# Designing a nanobody against a DUF6538 protein

The starting design is a 122-residue nanobody that lies against strands of its target, a DUF6538 domain-containing protein from an unclassified Bradyrhizobium.

Target sequence: MNYRMAYLSKDNDSSFWSFRTRTPSDILRALDNDRALLTFEQCMGSPAFVVSARIGAEVKFSLKTREVAIAEIRKNQAGVALAKLWAARRHCRAR

Starting design: QVQLVETGGGLVQAGGSLRLSCAASGNTDNIPVMGWYRQAPGKQRELVAAIAKDGTTYYADSVQGRFTISRDNAKNAVYLQMNSLTPEDTAVYFCNALASSPGDPDDEYEYWGQGTQVTVSS

Structure prediction before any mutation:
């Protein structure tokens, strides 16, 4: 697995870090469910949580932390989860 | 805004079962995810299970195979069937809902119930 073009951003200095990535064009052309459930496990003092990520041209959601070290860990988790989702949706369409 | 009301908690002996229910009311037009968290005394709140509108589920490793989450989209209700309970399952269980924002669909409003106590005695 490798996710592509994922990155962290902030809307302003006081906001939580956001995960951002582009949706592959073949996935975007075939949207039939525009949300995915993503889960983030407990990480060193930060509790587990879930996100309902909207799958548009961009996937963007809050990582619920102002600490860049935690945000980087969660970015990697999100990238892996999305790569698995893309693979699963491509498999369903091939059928 | 969404209001969540939990029922079904109580005292049960180890090995027993309980079924928790949570009903959402208010602006329930778009609730993509509902779920259950729990918090034992002196511990952090932990995710137990979650379920999306399309039926996709997630379970914590500690409850996999023993707990089943289900959802009635028409009633905007979520359920947690808890089997083979052990004292380690003793906690306050909280219903959770993620509602989408109509103005910014990448933002979510998060709602919590008041919690229901589950106590598993040995």
């Amino acid at each position: 697995m490798n996710y592509r073009m994922a990155y962290l951003s902030k809307d302003n200095d006081s906001s939580f870090w956001s995960f951002r990535t582009r949706t592959p064009s073949d996935i975007l052309r075939a949207l039939d469910n525009d949300r995915a459930l993503l889960t983030f496990e407990q990480c060193m003092g930060s509790p587990a949580f879930v996100v309902s990520a909207r799958i548009g041209a961009e996937v963007k959601f809050s990582l619920k932390t102002r600490e860049v070290a935690i945000a980087e860990i969660r970015k990697n988790q999100a990238g892996v989860a999305l790569a698995k989702l893309w693979a699963a949706r491509r498999h369903c369409r091939a059928r | 805004q969404v209001q969540l009301v939990e029922t079904g908690g109580g005292l049960v002996q180890a090995g027993g079962s309980l079924r928790l229910s949570c009903a959402a009311s208010g602006n329930t037009d778009n609730i993509p995810v509902m779920g259950w968290y729990r918090q034992a005394p002196g511990k952090q709140r932990e995710l137990v299970a979650a379920i999306a509108k399309d039926g996709t589920t997630y379970y914590a490793d500690s409850v996999q195979g023993r707990f089943t989450i289900s959802r009635d989209n028409a009633k905007n209700a979520v359920y947690l069937q808890m089997n083979s309970l052990t004292p380690e399952d003793t906690a306050v269980y909280f219903c959770n809902a993620l509602a989408s924002s109509p103005g910014d669909p990448d933002d979510e409003y998060e709602y919590w119930g008041q919690g229901t106590q589950v106590t598993v005695s040995s």

All structures here are modelled, and all effects on binding are computed from them, not measured. Numbering runs sequentially along each chain, not by an antibody scheme. Residues belong to the binder unless identified as the target's.

In CDR1, Pro32 and Val33 cover target Arg35, Leu37 and Ser52. Framework residues Tyr37 and Leu47, with Ala50 and Leu98, sit along target Ala48 to Val51, while Tyr58 in CDR2 meets target Thr39. CDR3 supplies polar links: the Pro105 backbone hydrogen-bonds to target Arg35, Asp106 forms a salt bridge with target Arg54, and Glu108 hydrogen-bonds to the backbone of target Ser52.

Each variant is made from, and compared with, the best design so far, called the incumbent.

## Leu98Ile and Pro105Gln

Is binding better after Leu98Ile and Pro105Gln, or not?

Result: No, it is predicted to be worse. In the incumbent, Leu98 rests on target Val50 and Val51, and Pro105 engages target Arg35 and Arg54. The variant cannot be placed reliably, so its contacts offer no explanation. Neither edit is kept.

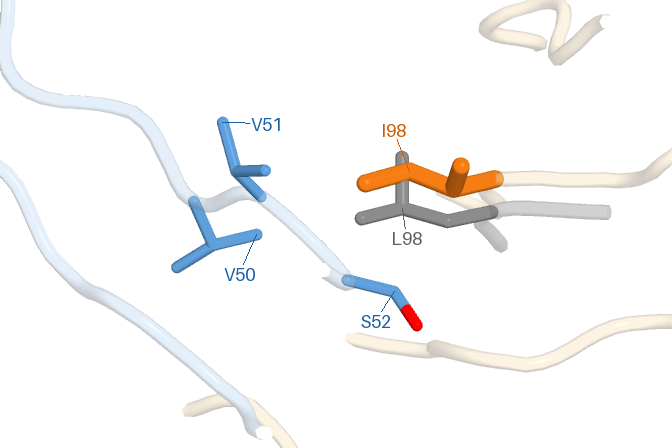
Leu98Ile is shown with the old side chain gray, the new one orange, and target Val50, Val51 and Ser52 blue. Each close-up shows one of several predicted models, with close polar atoms joined by dashes; only those that persist from model to model count as bonds in the text.

## Val33Phe and Glu110Gly

Is binding preserved in the variant with Val33Phe and Glu110Gly?

Result: No, predicted binding is reduced. Val33 lies against target Leu37 and Ser52, while Glu110 only grazes target Lys64. A phenyl ring might crowd the interface, or glycine might loosen CDR3, but the variant has no dependable pose to support either idea. The incumbent stays.

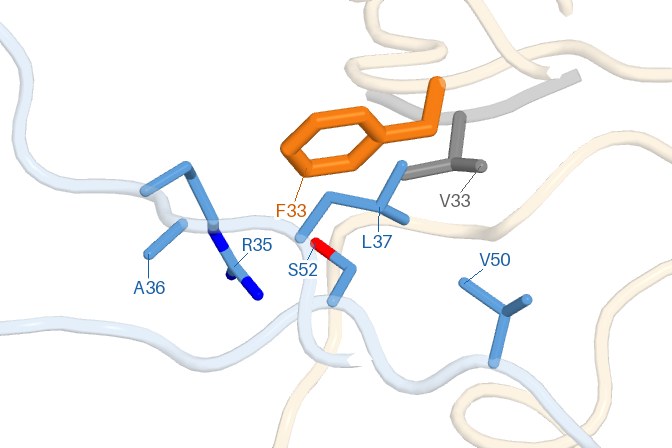
Val33Phe is shown with target Arg35, Leu37, Val50 and Ser52.

## Thr57Ile and Tyr58His

Do Thr57Ile and Tyr58His make the association with the target less stable?

Result: No, the modelled association becomes more stable. His58 lies against target Thr39 as tyrosine does, and position 57 has no lasting contact before or after. The contacts do not explain the gain or show which edit supplies it. Both are carried forward.

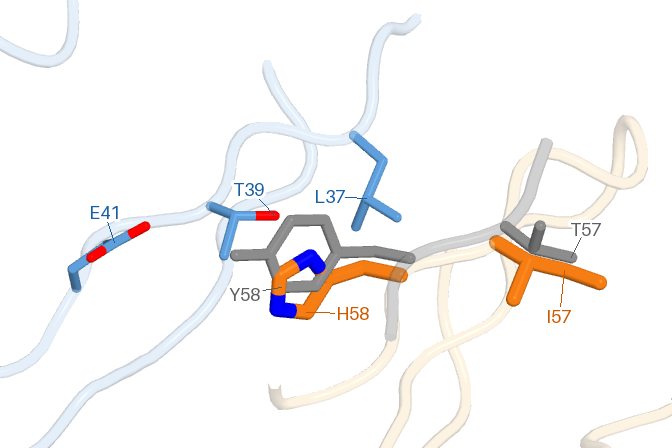
Tyr58His and Thr57Ile are shown with target Leu37, Thr39 and Glu41.

## Asp54Gln and Asp106Trp

Are Asp54Gln and Asp106Trp bad news for binding?

Result: Yes, predicted binding suffers greatly. Asp54 only brushes target Arg35, but Asp106 pairs with the positive charge of target Arg54. Bulky, neutral tryptophan cannot form that salt bridge, which is a plausible cause, although the edits come together and the variant's placement is uncertain. Both are dropped.

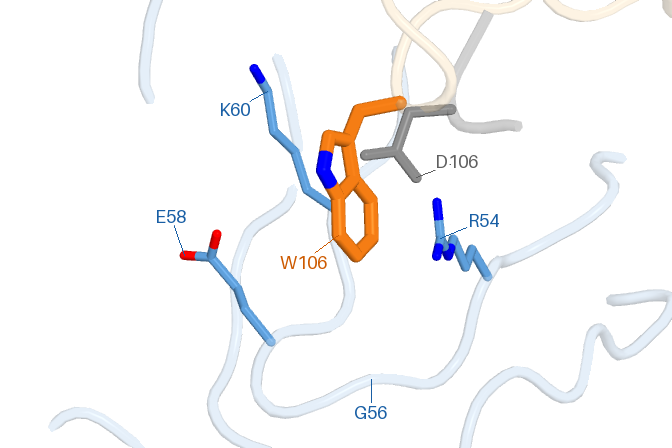
Asp106Trp is shown with target Arg54, Gly56, Glu58 and Lys60.

## Val33Leu

Is the Val33Leu version a better binder than the incumbent?

Result: No, they are predicted to be on par. Leucine keeps valine's contacts with target Leu37 and Ser52 and also reaches target Val50 and Val51. However, the Pro105 backbone loses its hydrogen bond to target Arg35, which may cancel the benefit of extra hydrophobic packing. Val33 stays.

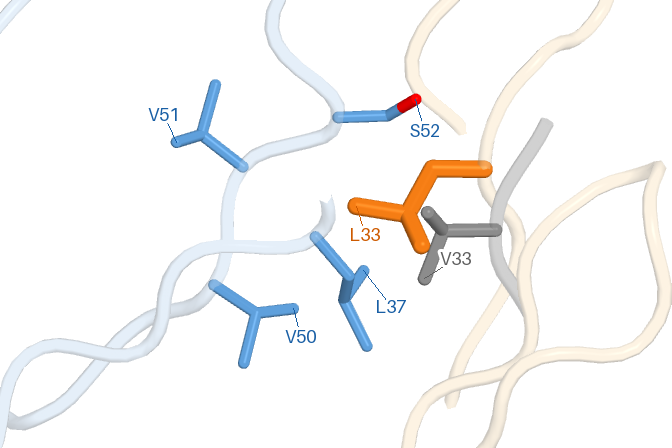
Val33Leu is shown with target Leu37, Val50, Val51 and Ser52.

## Ala52Pro and Thr56Ala

How should the variant with Ala52Pro and Thr56Ala rank against the incumbent?

Result: Far below it in predicted binding. In the incumbent, Thr56 leans on target Leu37, which Ala52 just reaches. Proline might distort CDR2, and alanine offers less packing surface than threonine, but without a trustworthy pose both remain guesses. Neither edit is kept.

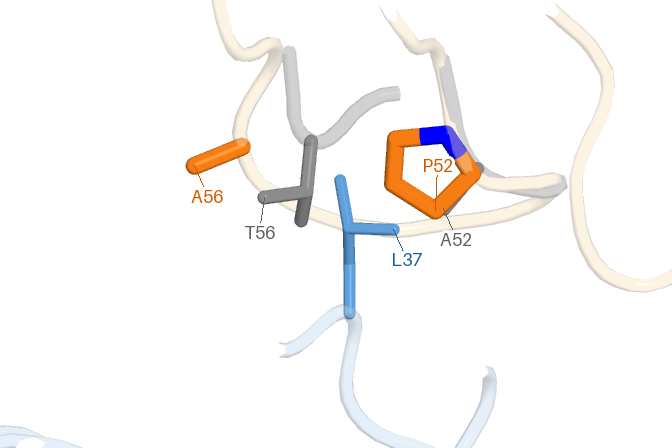
Ala52Pro and Thr56Ala are shown with target Leu37, the variant laid onto the earlier design's pose.

## Pro32Glu

Is binding better after Pro32Glu, or not?

Result: Better, yes, according to the prediction. Glutamate retains proline's packing against target Arg35 and Ser52 and adds a salt bridge to that arginine. Placing a negative charge beside a positive one probably accounts for the gain. This variant becomes the incumbent.

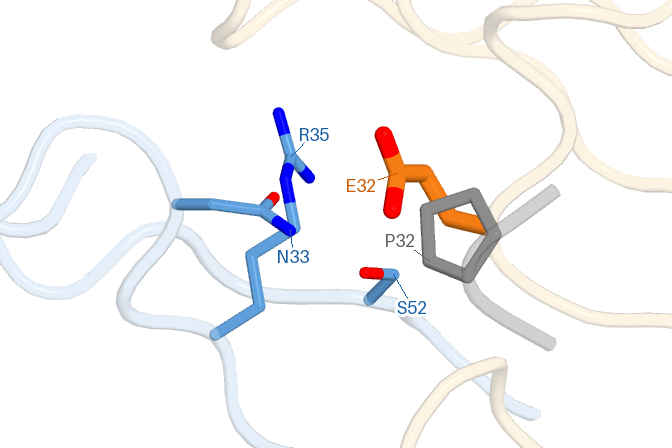
Pro32Glu is shown with target Asn33, Arg35 and Ser52.

## Ala52Gln and Ser100Ile

Is binding preserved with Ala52Gln and Ser100Ile?

Result: Predicted binding is preserved and improved. The small Ala52 and Ser100 scarcely reach the target. Gln52 lies along target Arg35 and Leu37 and hydrogen-bonds to the target's Arg35 backbone and Ser52, a role suited to an amide that can both donate and accept. Ile100 also settles against target Arg35.

Elsewhere, Leu47 gains contact with target Thr39 and Val50, while Glu32 loses its salt bridge and Val33 leaves target Ser52. The gains appear to outweigh the losses, though this variant cannot apportion the credit. Both edits are carried forward.

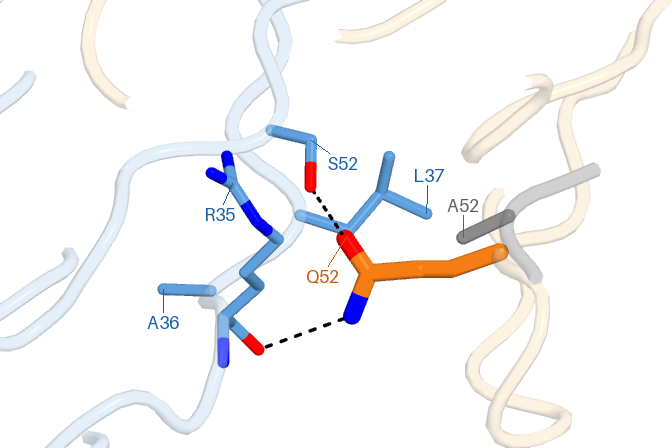
Ala52Gln is shown with target Arg35, Ala36, Leu37 and Ser52.

## Thr56Ser and Ile100Val

Do Thr56Ser and Ile100Val make the association less stable?

Result: Yes, it is computed to be less stable. Each edit removes a carbon. Ser56 still meets target Leu37, but Val100 nearly loses touch with target Arg35. Shorter reach at position 100 is the likelier cause, though it is not tested alone, and renewed contact between Glu32 and target Ser52 apparently does not compensate. The incumbent stays.

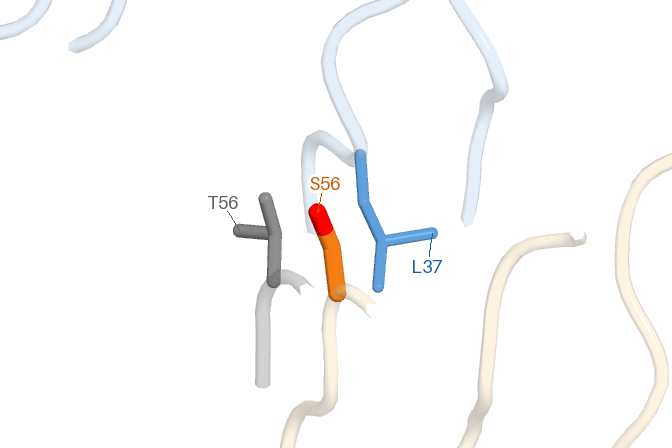
Thr56Ser is shown with target Leu37.

## Val33Asn and Glu108Ser

Do Val33Asn and Glu108Ser spell trouble for binding?

Result: Yes, predicted binding falls sharply. Polar Asn33 only skims target Leu37 and Val50, whereas valine packs against the leucine. The short Ser108 gives up glutamate's packing and hydrogen bond at target Ser52. Gln52 also loses its hold on target Arg35, so the damage may extend beyond the edited sites. Both edits are dropped.

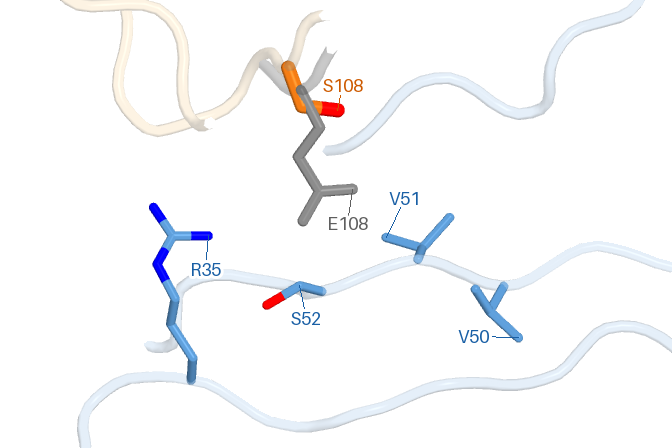
Glu108Ser is shown with target Arg35, Val50, Val51 and Ser52.

## Pro105Tyr

Does Pro105Tyr give a better binder than the incumbent?

Result: No, it is predicted to be a poorer binder. Proline rests on target Arg54 and hydrogen-bonds through its backbone to target Arg35; tyrosine meets target Lys60 instead. Asp106 gains a salt bridge to target Arg35, but Leu98 leaves target Val50 and Glu108 leaves target Ser52. This suggests that proline's rigid ring holds CDR3 in a useful shape. Pro105 stays.

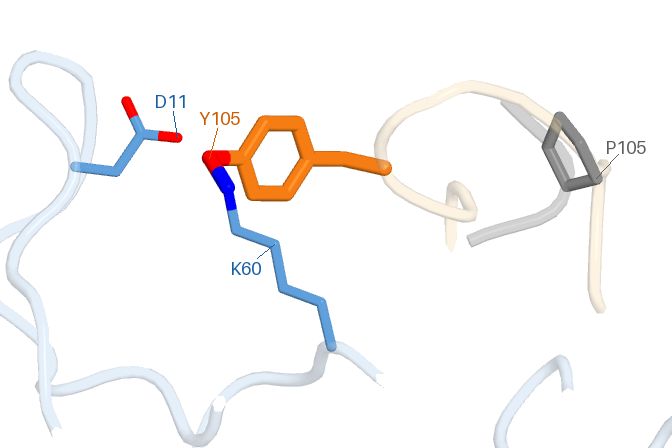
Pro105Tyr is shown with target Asp11 and Lys60, the old binder laid onto the new pose.

## Ile57Leu and Leu98Phe

Where does the variant with Ile57Leu and Leu98Phe rank against the incumbent?

Result: Far below it in computed binding. Position 57 remains at the fringe of target Leu37. Phe98 keeps leucine's contact with target Val50 and extends to target Lys64. Glu32 and Val33 gain contact with target Ser52, and Asp54 hydrogen-bonds to target Asn33, but Gln52 loses its grip on target Arg35 and Leu37. The larger ring may shift how the binder sits, although its effect is not isolated. Neither edit is kept.

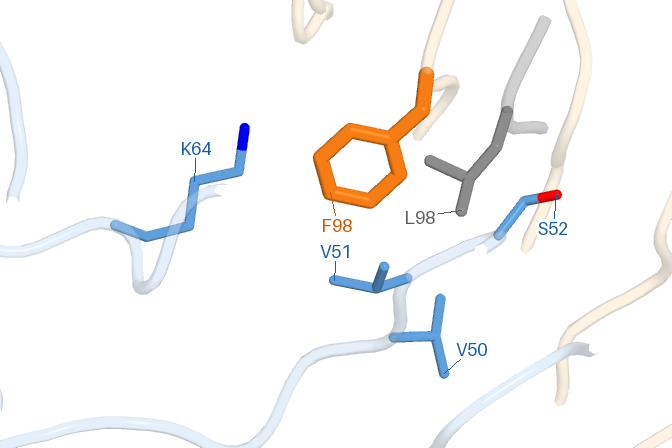
Leu98Phe is shown with target Val50, Val51, Ser52 and Lys64.

## Glu32Pro and Val33Ile

Is binding better after Glu32Pro and Val33Ile, or not?

Result: No, it is predicted to be far worse. Both positions keep their contacts and add target Ser52, and Ile33 also reaches target Val50. Gln52, however, trades its packing on target Arg35 and its hydrogen bond to target Ser52 for a bond to the backbone of target Leu37, while Leu47 leaves target Thr39. The added CDR1 packing may displace more valuable interactions. The incumbent stays.

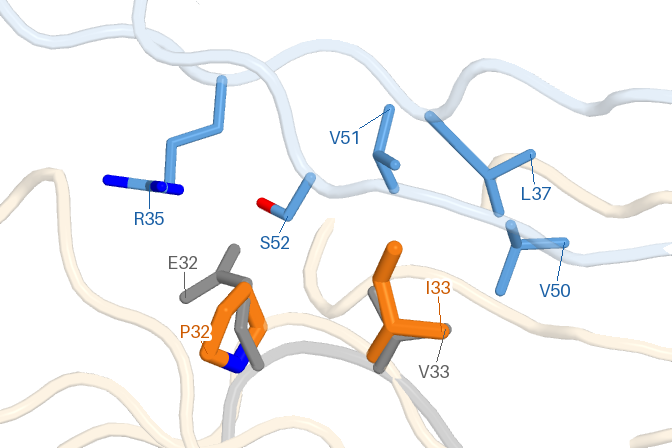
Val33Ile and Glu32Pro are shown with target Arg35, Leu37, Val50 and Ser52.

## Gln52Val

Is binding preserved in the Gln52Val variant?

Result: No, predicted binding is greatly reduced. Valine still touches target Leu37, but loses glutamine's packing on target Arg35 and its hydrogen bonds to the target's Arg35 backbone and Ser52. New contacts elsewhere, including a salt bridge from Glu110 to target Lys64, do not make up the difference. As a lone edit, this strongly suggests that glutamine's length and polar tip matter. Gln52 stays.

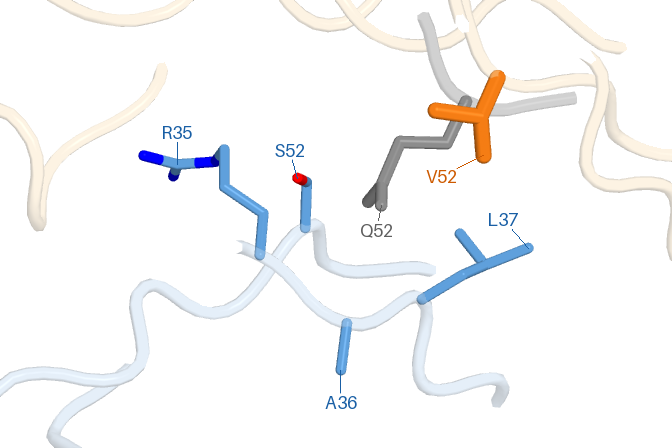
Gln52Val is shown with target Arg35, Ala36, Leu37 and Ser52.

## His58Val and Pro105Thr

Do His58Val and Pro105Thr make the association less stable?

Result: Yes, the modelled association weakens. Val58 keeps contact with target Thr39 and adds target Leu37, but Thr105 has no stable contact to replace proline's. Asp106 again pairs with target Arg35, while Gln52 stops packing there, Leu98 leaves target Val50, and Glu108 loses its hydrogen bond. The resemblance to Pro105Tyr points toward the missing proline, without clearing Val58. Both edits are dropped.

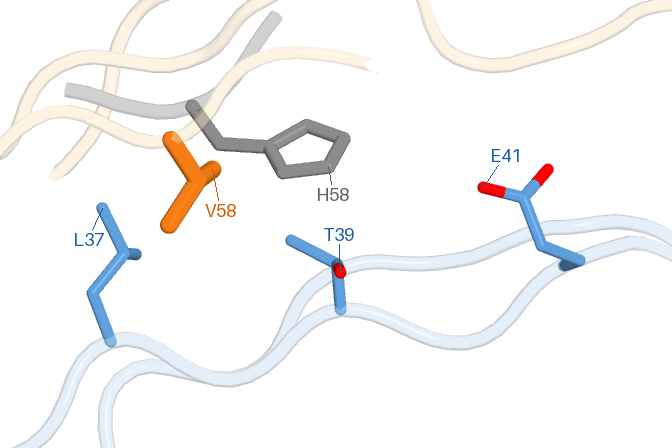
His58Val is shown with target Leu37, Thr39 and Glu41.

## Glu32Asp and Ala50Leu

Are Glu32Asp and Ala50Leu bad news for binding?

Result: Yes, binding is expected to suffer badly. In the incumbent, Glu32 lies against target Arg35, and Ala50 lightly touches target Leu37 and Val50. Aspartate may be too short or leucine too bulky, but no reliable pose is available to decide. Neither edit is kept.

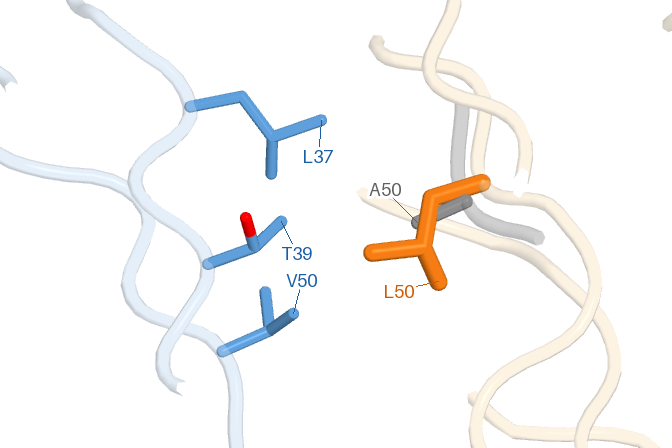
Ala50Leu is shown with target Leu37, Thr39 and Val50.

## The design with Pro32Glu, Ala52Gln, Thr57Ile, Tyr58His and Ser100Ile

The best design overall carries these five edits. It is predicted to bind far better than the starting design, and its interface is modelled with confidence.

Final design: QVQLVETGGGLVQAGGSLRLSCAASGNTDNIEVMGWYRQAPGKQRELVAAIQKDGTIHYADSVQGRFTISRDNAKNAVYLQMNSLTPEDTAVYFCNALAISPGDPDDEYEYWGQGTQVTVSS

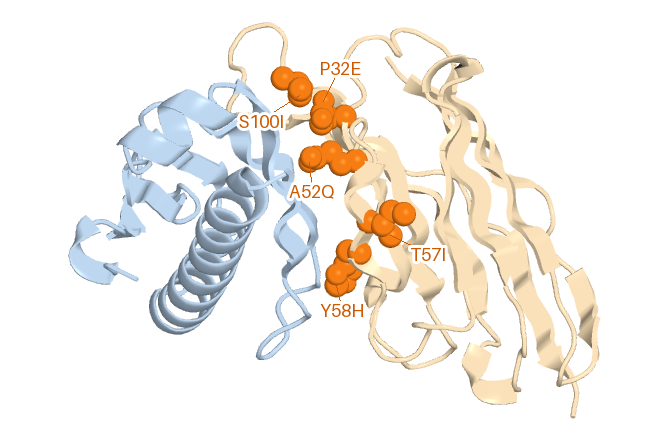
The whole final complex is shown with the target pale blue, the binder pale orange, and side chains that differ from the start as orange spheres.

## What this target wants from a binder

The predictions favor polar links to target Arg35, Ser52 and Arg54, alongside moderately sized side chains on target Leu37, Thr39 and Val50. Single edits give the clearest support: glutamine at binder position 52 for its reach and hydrogen bonds, proline at 105, probably for loop shape, and glutamate at 32, although its salt bridge is absent from the final model.

Paired edits suggest, less firmly, keeping acidic Asp106 at target Arg54, the long Glu108 at the backbone of target Ser52, Ile100 against target Arg35, and Leu98 on target Val50. Thr56, His58, Tyr37 and Leu47 complete the packing, and position 33 accepts valine or leucine about equally where they are compared.

The predictions disfavor replacing Gln52 or Pro105 and, more tentatively, putting aromatic bulk at 33, 98 or 106, enlarging Ala50, or shortening residues 100 and 108. They also warn against adding contacts at the expense of those Gln52 makes with target Arg35 and Ser52.